Student: A phenylalanine on a loop, beside a strand available for backbone pairing, marks this site on the McjB C-terminal domain-containing protein from Sphingobium.

The target sequence is: MTGFTLRDGLSFCRTEGQVIFLDLHADRYFGLRPALDQAFRLLIDANHIDARQCDALLEAGIIIRSSADIRPVPCPWSHASEARLPIAKPRLSPAYVASALTRRFWWRARLRQLPFSRNIRSIEQRKNGVAPRTAPTDRLAHIDQAYRRAAMIVSARDQCLPTALSLASWLIALDIRPDLVLGVKLNPFQAHSWVEVDGMIVADDPDQVRPFCPIRII

The starting 68-residue minibinder is: MPAFGLFYDPETGIIYLFPYDDVDDPAEIEEADRILRADPRLAARFADYAELRAWLLENDPEFRRLFG

Folding the sequences together gives this model.
């Protein structure tokens, strides 16, 4: 029996009646015209597709044939992204705030100098060196507070990706294993990035994250 | 019309999605729109999927046959 995988670098989610793709290598989001979108949804739902539908998906470069009996799966995600970090009342650390600002600006500069995919792979490779374990809640609370205060000094509004990368990188350096989440919504189309640790959102508001469907977890 | 949205390439069937950033910076919007207009593969810009579907019903005979 033959199956299909996504072309390398693609991930997808299903949201608001559409399938949306991220091409990590091209740093590009895309969807498929309705006939192709329908064919892809039939394929991933293990429904019958005819040879013309299959050939159209192959020709579009979305899927490739596999000898394994497999199908593309959407970005795995649970409702954990709605969880908020337990409230601690840490004293504000000016050193941590300064570090958050410095790290945000360094990653913004790095994103300007290196391709998006290179920056993402740097985080992936470093994360793989961190053992999965329960993160220390006190340390997370201090960092969370530092990023929230840094955003009041220099807005993170246009900088969600450098902010999320800086936070993920800092947590990895502290031997804490983060999930860097890239998410999308439609109507209108928007993208957002944020960080989760043990299923809890760090330095972001669950209410602001909730509309976004994860399309890639790094 | 905003510079962000859906841009359809009828030759490939790909709908390019350009995110609305969290800030309405006119310079960023104009730059994104300039880049998108320079790509000869993009046939039209749409605000949302409903506009795209309506355009396909009017302009794509195969789509009209299958979904009209």
């Amino acid at each position: 029996m033959t199956g299909f995988t996504l072309r390398d670098g693609l991930s997808f989610c299903r949201t608001e009646g559409q399938v949306i793709f991220l091409d990590l290598h091209a740093d590009r989001y895309f969807g498929l015209r309705p006939a192709l979108d329908q064919a892809f949804r039939l394929l991933i739902d293990a429904n019958h597709i005819d040879a013309r539908q299959c050939d159209a998906l192959l020709e579009a470069g979305i899927i490739i044939r596999s000898s394994a009996d497999i199908r593309p799966v959407p970005c795995p995600w649970s409702h954990a992204s709605e969880a908020r970090l337990p409230i601690a009342k840490p004293r504000l650390s000016p050193a941590y705030v300064a570090s958050a600002l410095t790290r945000r600006f360094w990653w913004r500069a790095r994103l300007r100098q290196l391709p998006f995919s290179r920056n993402i792979r740097s985080i992936e490779q470093r994360k793989n060196g961190v053992a999965p374990r329960t993160a220390p809640t006190d340390r997370l609370a201090h960092i969370d507070q530092a990023y929230r205060r840094a955003a009041m000094i220099v807005s993170a509004r246009d900088q969600c990706l450098p902010t999320a990368l800086s936070l993920a990188s800092w947590l990895i350096a502290l031997d804490i294993r983060p999930d860097l989440v890239l998410g999308v919504k439609l109507n209108p189309f928007q993208a957002h990035s944020w960080v989760e640790v043990d299923g809890m959102i760090v330095a972001d508001d669950p209410d602001q994250v909730r509309p976004f469907c994860p399309i890639r977890i790094i | 019309m905003p510079a962000f949205g859906l841009f359809y390439d009828p030759e490939t069937g790909i709908i390019y999605l350009f995110p609305y950033d969290d800030v309405d910076d006119p310079a960023e919007i104009e730059e994104a729109d300039r880049i998108l207009r320079a790509d000869p593969r993009l046939a039209a810009r749409f605000a949302d999927y409903a506009e795209l579907r309506a355009w396909l019903l009017e302009n794509d005979p195969e789509f009209r046959r299958l979904f009209g």

How do they meet?

Tutor: The binder's second strand forms backbone hydrogen bonds with target Tyr29, Gly31 and Arg33, and rests against that phenylalanine, Phe189. All structures and binding effects here are computed, with no experimental test.

Student: Binder Ala44, in the second helix, has no lasting target contact. Is binding diminished in the Ala44→Pro design?

Tutor: Yes, predicted binding is greatly diminished, and no reliable pose emerges. Proline lacks a backbone NH and may disrupt the helix.

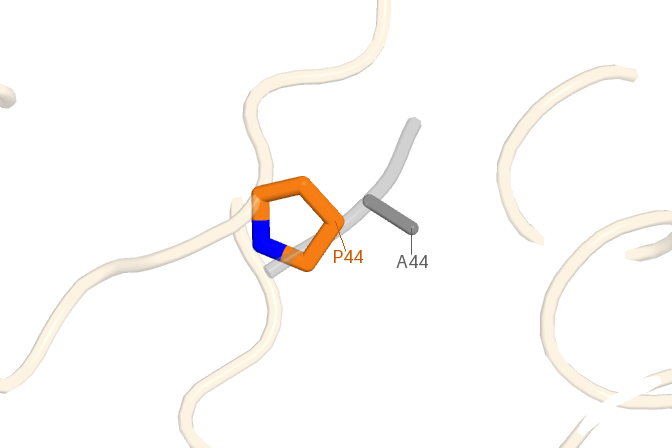
Ala44→Pro is shown with the old side chain gray and the new one orange; target residues, blue elsewhere, are too distant to appear. Here and below, any dashes link polar atoms that lie close in one sampled model; the text counts only contacts that most of the models share.

Student: Binder Leu17, in the second strand, pairs with the backbone of target Tyr29 and touches Ile20, Tyr29, Phe30 and Phe189. How would binding shift with Leu17→Val?

Tutor: It would likely weaken. The binder cannot be placed with confidence; perhaps valine is too short for that hydrophobic patch as this design sits.

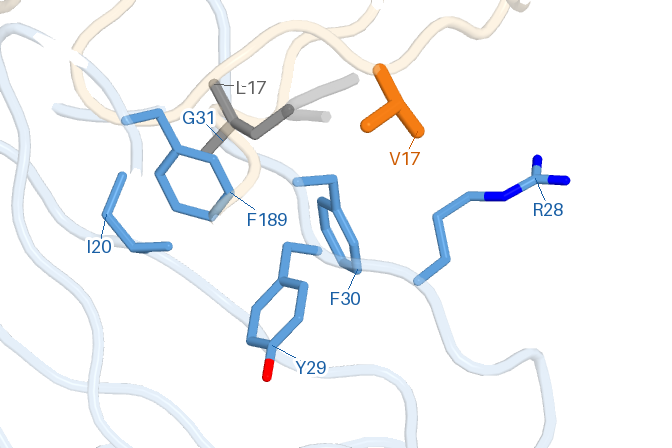
Leu17→Val is overlaid on the earlier pose, near target Ile20, Tyr29, Phe30 and Phe189.

Student: Binder Ala47 lies in a loop, without steady target contact. Does Ala47→Arg make the binder stick better?

Tutor: No, it makes predicted binding far worse. No dependable complex results, and the contacts don't explain why.

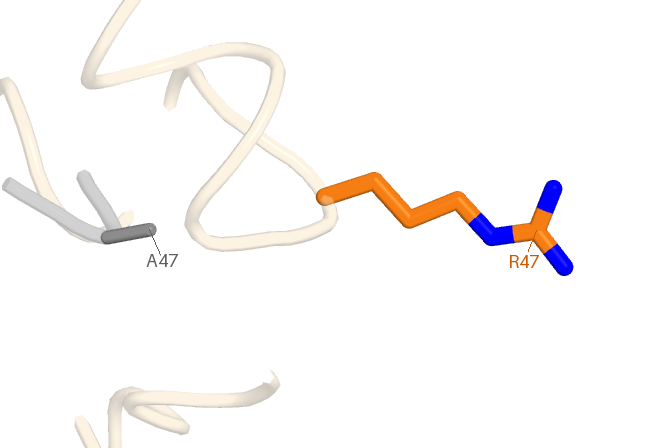
Ala47→Arg is overlaid on the earlier pose, with no target residue close enough to draw.

Student: What's the effect of Leu17→Val/Ala44→Pro, combining the strand position at the hydrophobic patch with the noncontacting helix position?

Tutor: Negative, and strongly so in the prediction. The pose is again uncertain, consistent with each mutation being unfavorable alone. The starting sequence remains the working design.

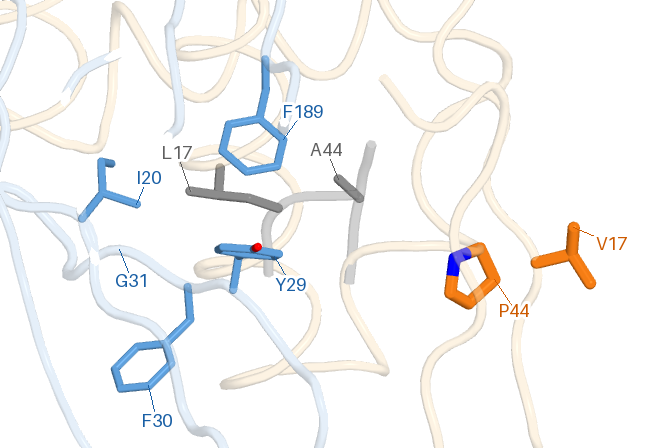
Leu17→Val/Ala44→Pro is laid onto the earlier pose, with target Ile20, Tyr29, Phe30 and Phe189.

Student: In the binder's first strand, Phe4 has no stable contact, while Tyr8 leans on target Arg33. Is binding diminished by Phe4→Tyr/Tyr8→Asp?

Tutor: No, predicted binding is greatly enhanced, and this becomes the working design. The pose shifts: Tyr4 meets target Phe189, and Asp8 keeps the Arg33 contact while adding a salt bridge. Binder Met1 now reaches target Asp158, Gln190 and His192, although some contacts go, including binder Leu17 with target Ile20. Charge pairing and aromatic packing may both help, but this design cannot separate them.

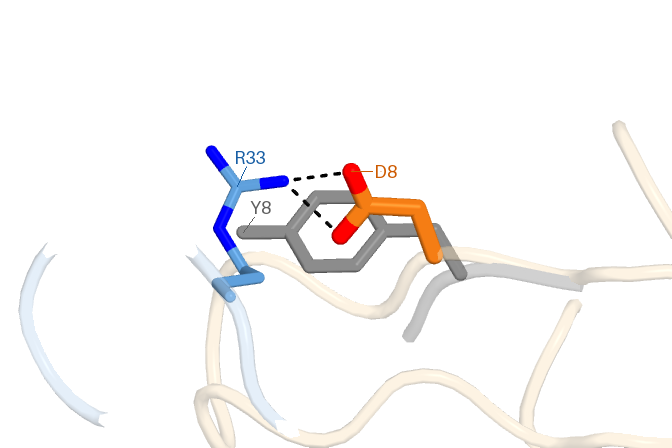
Tyr8→Asp is shown beside target Arg33.

Student: Binder Met1 now has a backbone hydrogen bond to target Asp158 and nestles against Gln190, His192 and Phe212. Binder Phe46, in a loop, only grazes target Arg28. How would binding shift with Met1→Gln/Phe46→Arg?

Tutor: It would likely weaken sharply, with no convincing pose. Losing methionine's packing or bringing a positive charge near Arg28 could each be responsible.

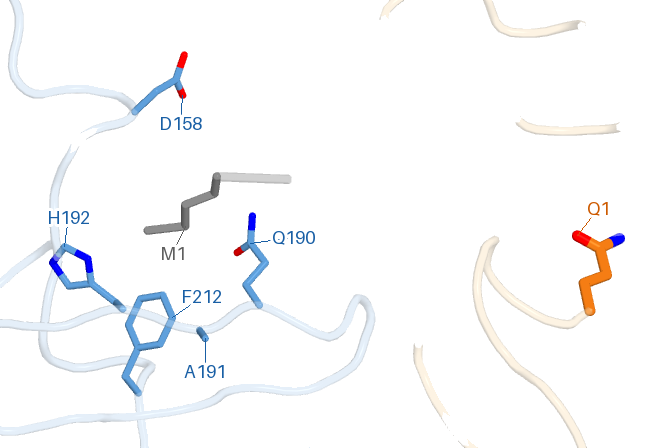
Met1→Gln is overlaid on the earlier pose, among target Asp158, Gln190, His192 and Phe212.

Student: The backbone of binder Ala43, in the second helix, hydrogen-bonds to target Arg28. Does Ala43→Leu improve the grip?

Tutor: No, modeled binding is much worse. The binder adopts a different pose, where Leu43 has no consistent target contact. The larger side chain may not fit the earlier arrangement.

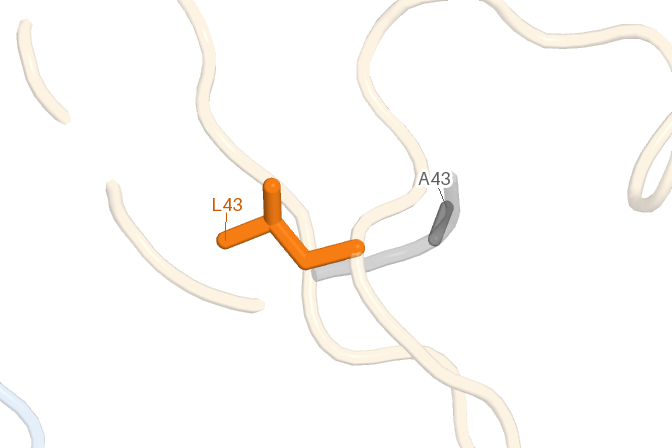
Ala43→Leu is shown with the old binder laid onto the new pose and no target residue in range.

Student: Binder Asp8 lies against target Arg33 in a salt bridge. What's the effect of Asp8→Gln?

Tutor: Negative, by a large predicted margin, and the placement becomes unreliable. Glutamine is polar but neutral, which suggests that the charge matters here.

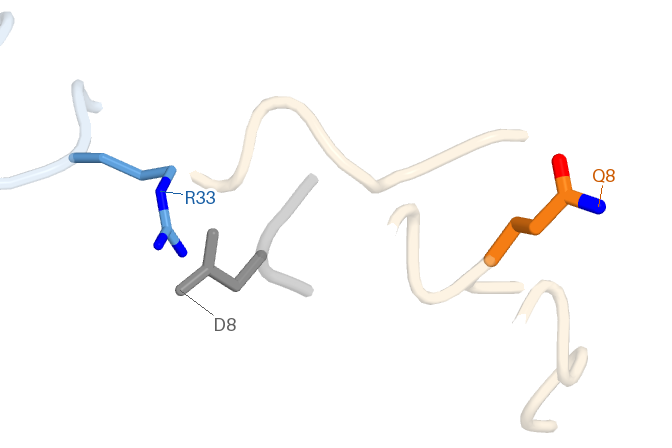
Asp8→Gln is overlaid on the earlier pose beside target Arg33.

Student: Back at binder Met1, with its contacts to target Asp158, Gln190, His192 and Phe212, is binding diminished by Met1→Arg alone?

Tutor: Yes, it is expected to fall steeply. The pose shifts and Arg1 finds no steady partner, despite the acidic Asp158. Binder Pro10 and Ile15 also lose packing with target Arg33 and Gly31, respectively, while Tyr16 and Leu17 regain earlier contacts. Methionine's flexible, nonpolar side chain probably suits this patch better.

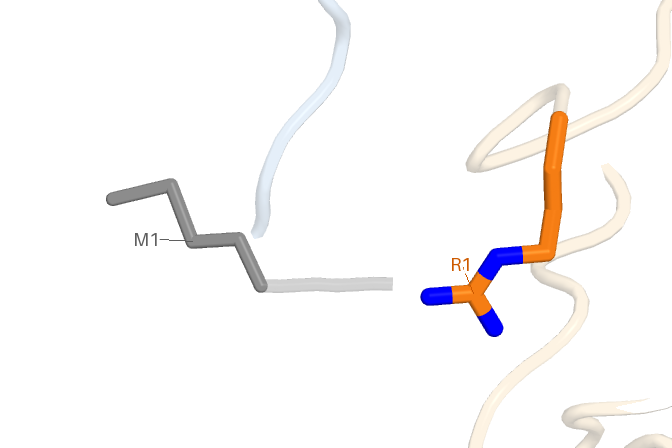
Met1→Arg is shown with the old binder laid onto the new pose and no target residue near enough to draw.

Student: How would binding shift with Ala43→Ile, where the binder's backbone bonds to target Arg28?

Tutor: It would probably weaken a great deal. As with leucine, the pose changes and the position loses its contact. Both results suggest there is little room for bulk.

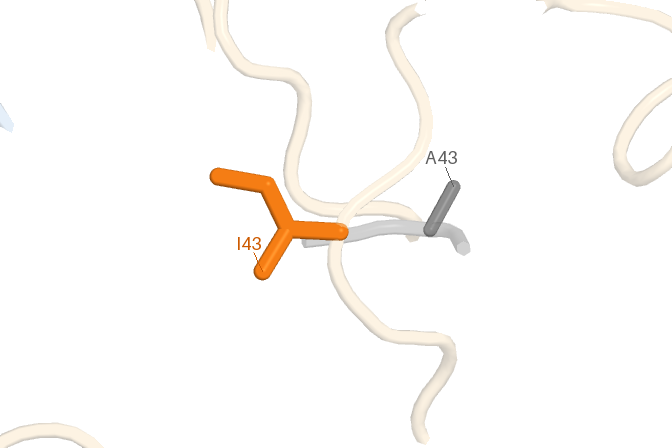
Ala43→Ile appears with the old binder superimposed on the new pose, without nearby target residues.

Student: Binder Tyr4 rests on target Phe189. Does reverting it, Tyr4→Phe, make the binder stick better?

Tutor: No, predicted binding gets far worse. Phe4 still touches Phe189, but binder Met1 loses target Phe212. This isolates a contribution from the hydroxyl, which may help position the binder's N-terminus, though the contacts show no hydrogen bond from it to the target. Tyr4 and Asp8 both stay.

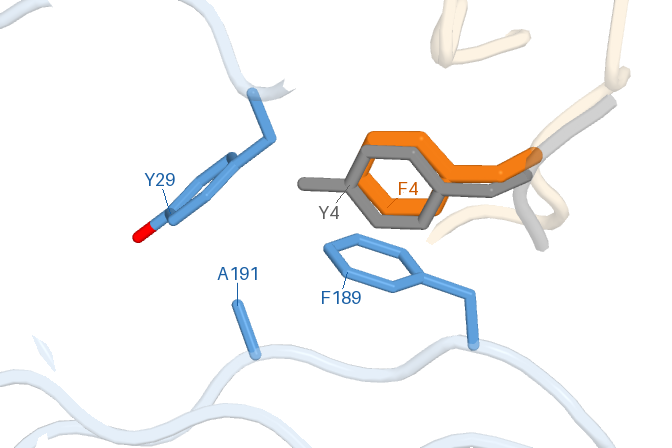
Tyr4→Phe is shown with target Tyr29, Phe189 and Ala191.

Student: Binder Leu17 still pairs with target Tyr29 and touches Tyr29, Phe30 and Phe189. What does Leu17→Val do in this working design?

Tutor: Positive: predicted binding improves, and the mutation is carried forward. Val17 keeps those contacts and adds a backbone hydrogen bond to target Arg28, which also trades the backbone of binder Ala44 for that of Phe46. Binder Tyr4 gains target Gln190, and binder Leu6 gains Phe189.

The same mutation is unfavorable in the starting design, where leucine reaches target Ile20. With that contact already gone, shortening the side chain may cost little, letting valine's preference for strands pay off.

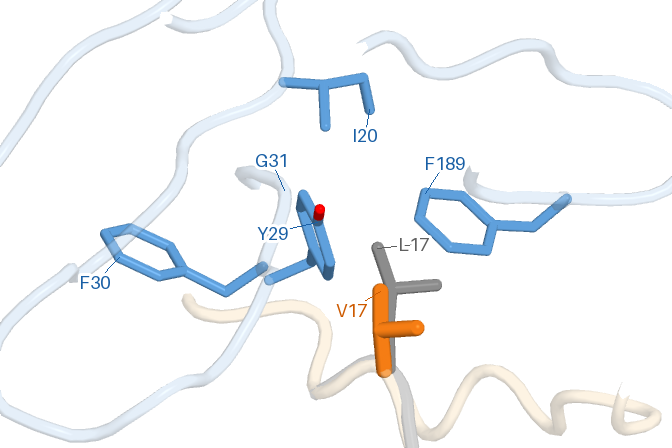
Leu17→Val is shown among target Ile20, Tyr29, Phe30 and Phe189.

Student: Binder Val17 now bonds to target Arg28 and Tyr29 and sits against three aromatic rings. Is binding diminished by Val17→Met?

Tutor: No, it is predicted to stay about the same. Met17 keeps the aromatic contacts and reaches target Ile20, but loses the Arg28 bond, and binder Tyr4 loses target Gln190. Gains and losses plausibly cancel, and valine stays.

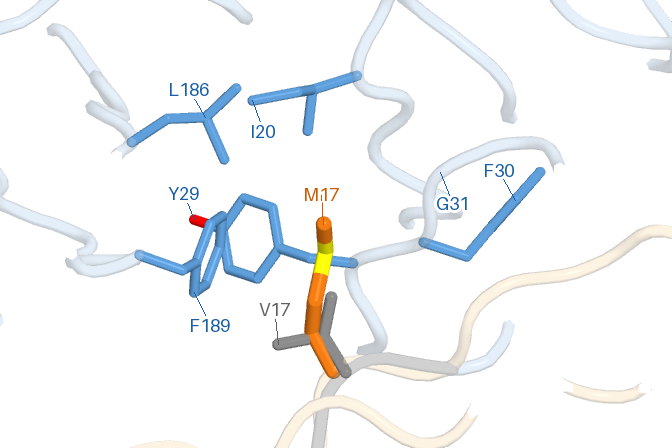
Val17→Met is shown with target Ile20, Tyr29, Phe30, Leu186 and Phe189.

Student: With binder Val17 on that aromatic patch and Ala44 just brushing target Arg28, how would binding shift with Val17→Leu/Ala44→Lys?

Tutor: It would likely weaken severely, leaving no trustworthy pose. Leucine alone restores the previous working design, which does dock, so lysine probably accounts for the extra damage, perhaps by repelling Arg28.

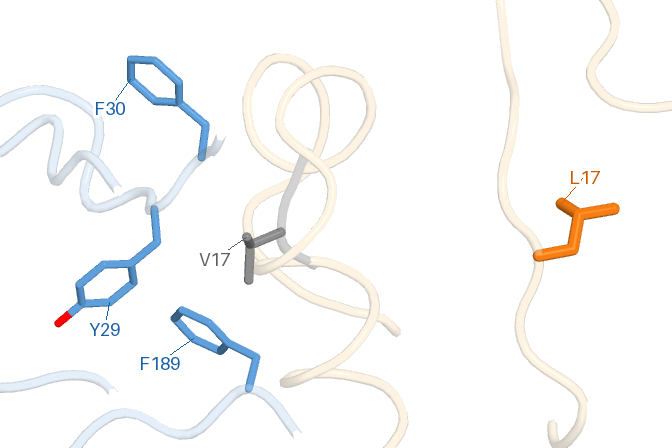
Val17→Leu is overlaid on the earlier pose, near target Tyr29, Phe30 and Phe189.

Student: Binder Ile14, in the second strand, touches target Phe30. Does Ile14→Phe make it stick better?

Tutor: No, predicted binding stays roughly where it is, so Ile14 remains. The ring keeps Phe30 and also reaches target Leu32, Ala60 and Ile62. The contacts don't explain why that wider reach brings no gain.

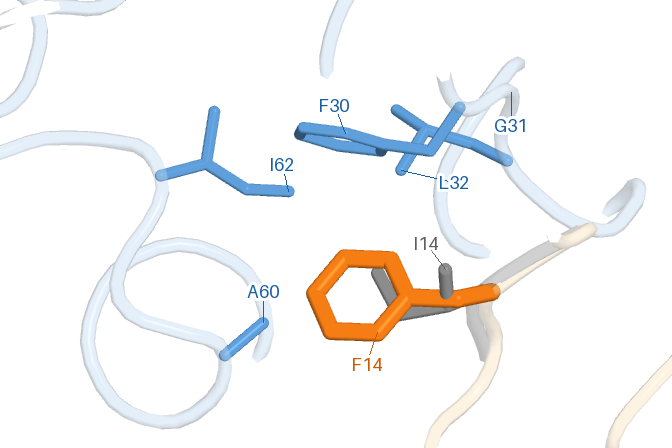
Ile14→Phe is shown with target Phe30, Leu32, Ala60 and Ile62.

Student: Binder Leu6, in the first strand, lies against target Phe189. What's the effect of Leu6→Phe?

Tutor: Negative, according to the prediction. Phe6 still meets Phe189, but binder Met1 loses target His192, Tyr4 loses target Gln190, and Val17 loses its bond to target Arg28, while binder Ala44 regains one. The larger ring may nudge its neighbors out of place.

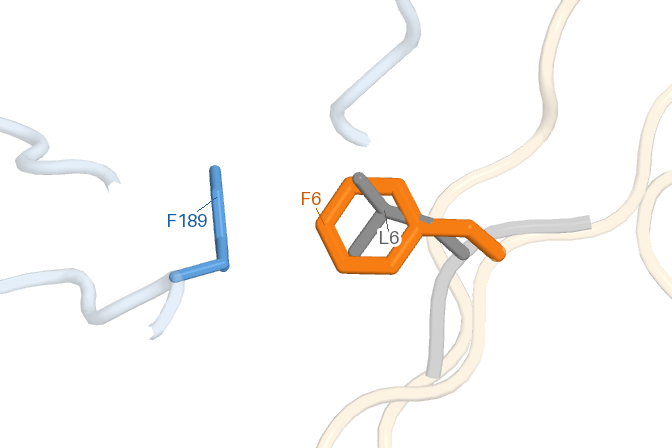
Leu6→Phe is shown beside target Phe189.

Student: Which design comes out best overall?

Tutor: The one carrying Phe4→Tyr/Tyr8→Asp/Leu17→Val. Its interface is confidently modeled, and its predicted binding is far better than that of the starting design.

Its sequence is: MPAYGLFDDPETGIIYVFPYDDVDDPAEIEEADRILRADPRLAARFADYAELRAWLLENDPEFRRLFG

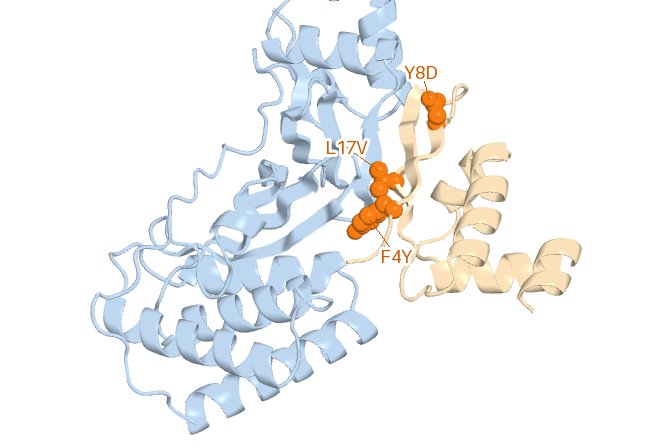
The whole final complex is shown with the target pale blue, the binder pale orange and the side chains of Phe4→Tyr/Tyr8→Asp/Leu17→Val as orange spheres.

Student: What does this target want from a binder?

Tutor: The predictions favor a strand whose Gly13, Ile15 and Val17 pair with the backbones of target Arg33, Gly31 and Tyr29. Binder position 17 suits a hydrophobic side chain against target Tyr29, Phe30 and Phe189, with valine and methionine comparable in the final setting. Position 14 accepts isoleucine or phenylalanine.

Around that strand, they favor a negative charge at binder position 8 for target Arg33, tyrosine at 4 and leucine at 6 against target Phe189, and methionine at 1 against target Gln190, His192 and Phe212. Target Arg28 is held by the binder's backbone at 17, 43 and 46.

They argue against removing the charge at binder position 8 or the hydroxyl at 4, adding bulk at 6 or 43, and placing arginine at 1 or proline at 44. Positive charges at 44, 46 and 47 also look best avoided, though the evidence at 46 comes only from a paired mutation.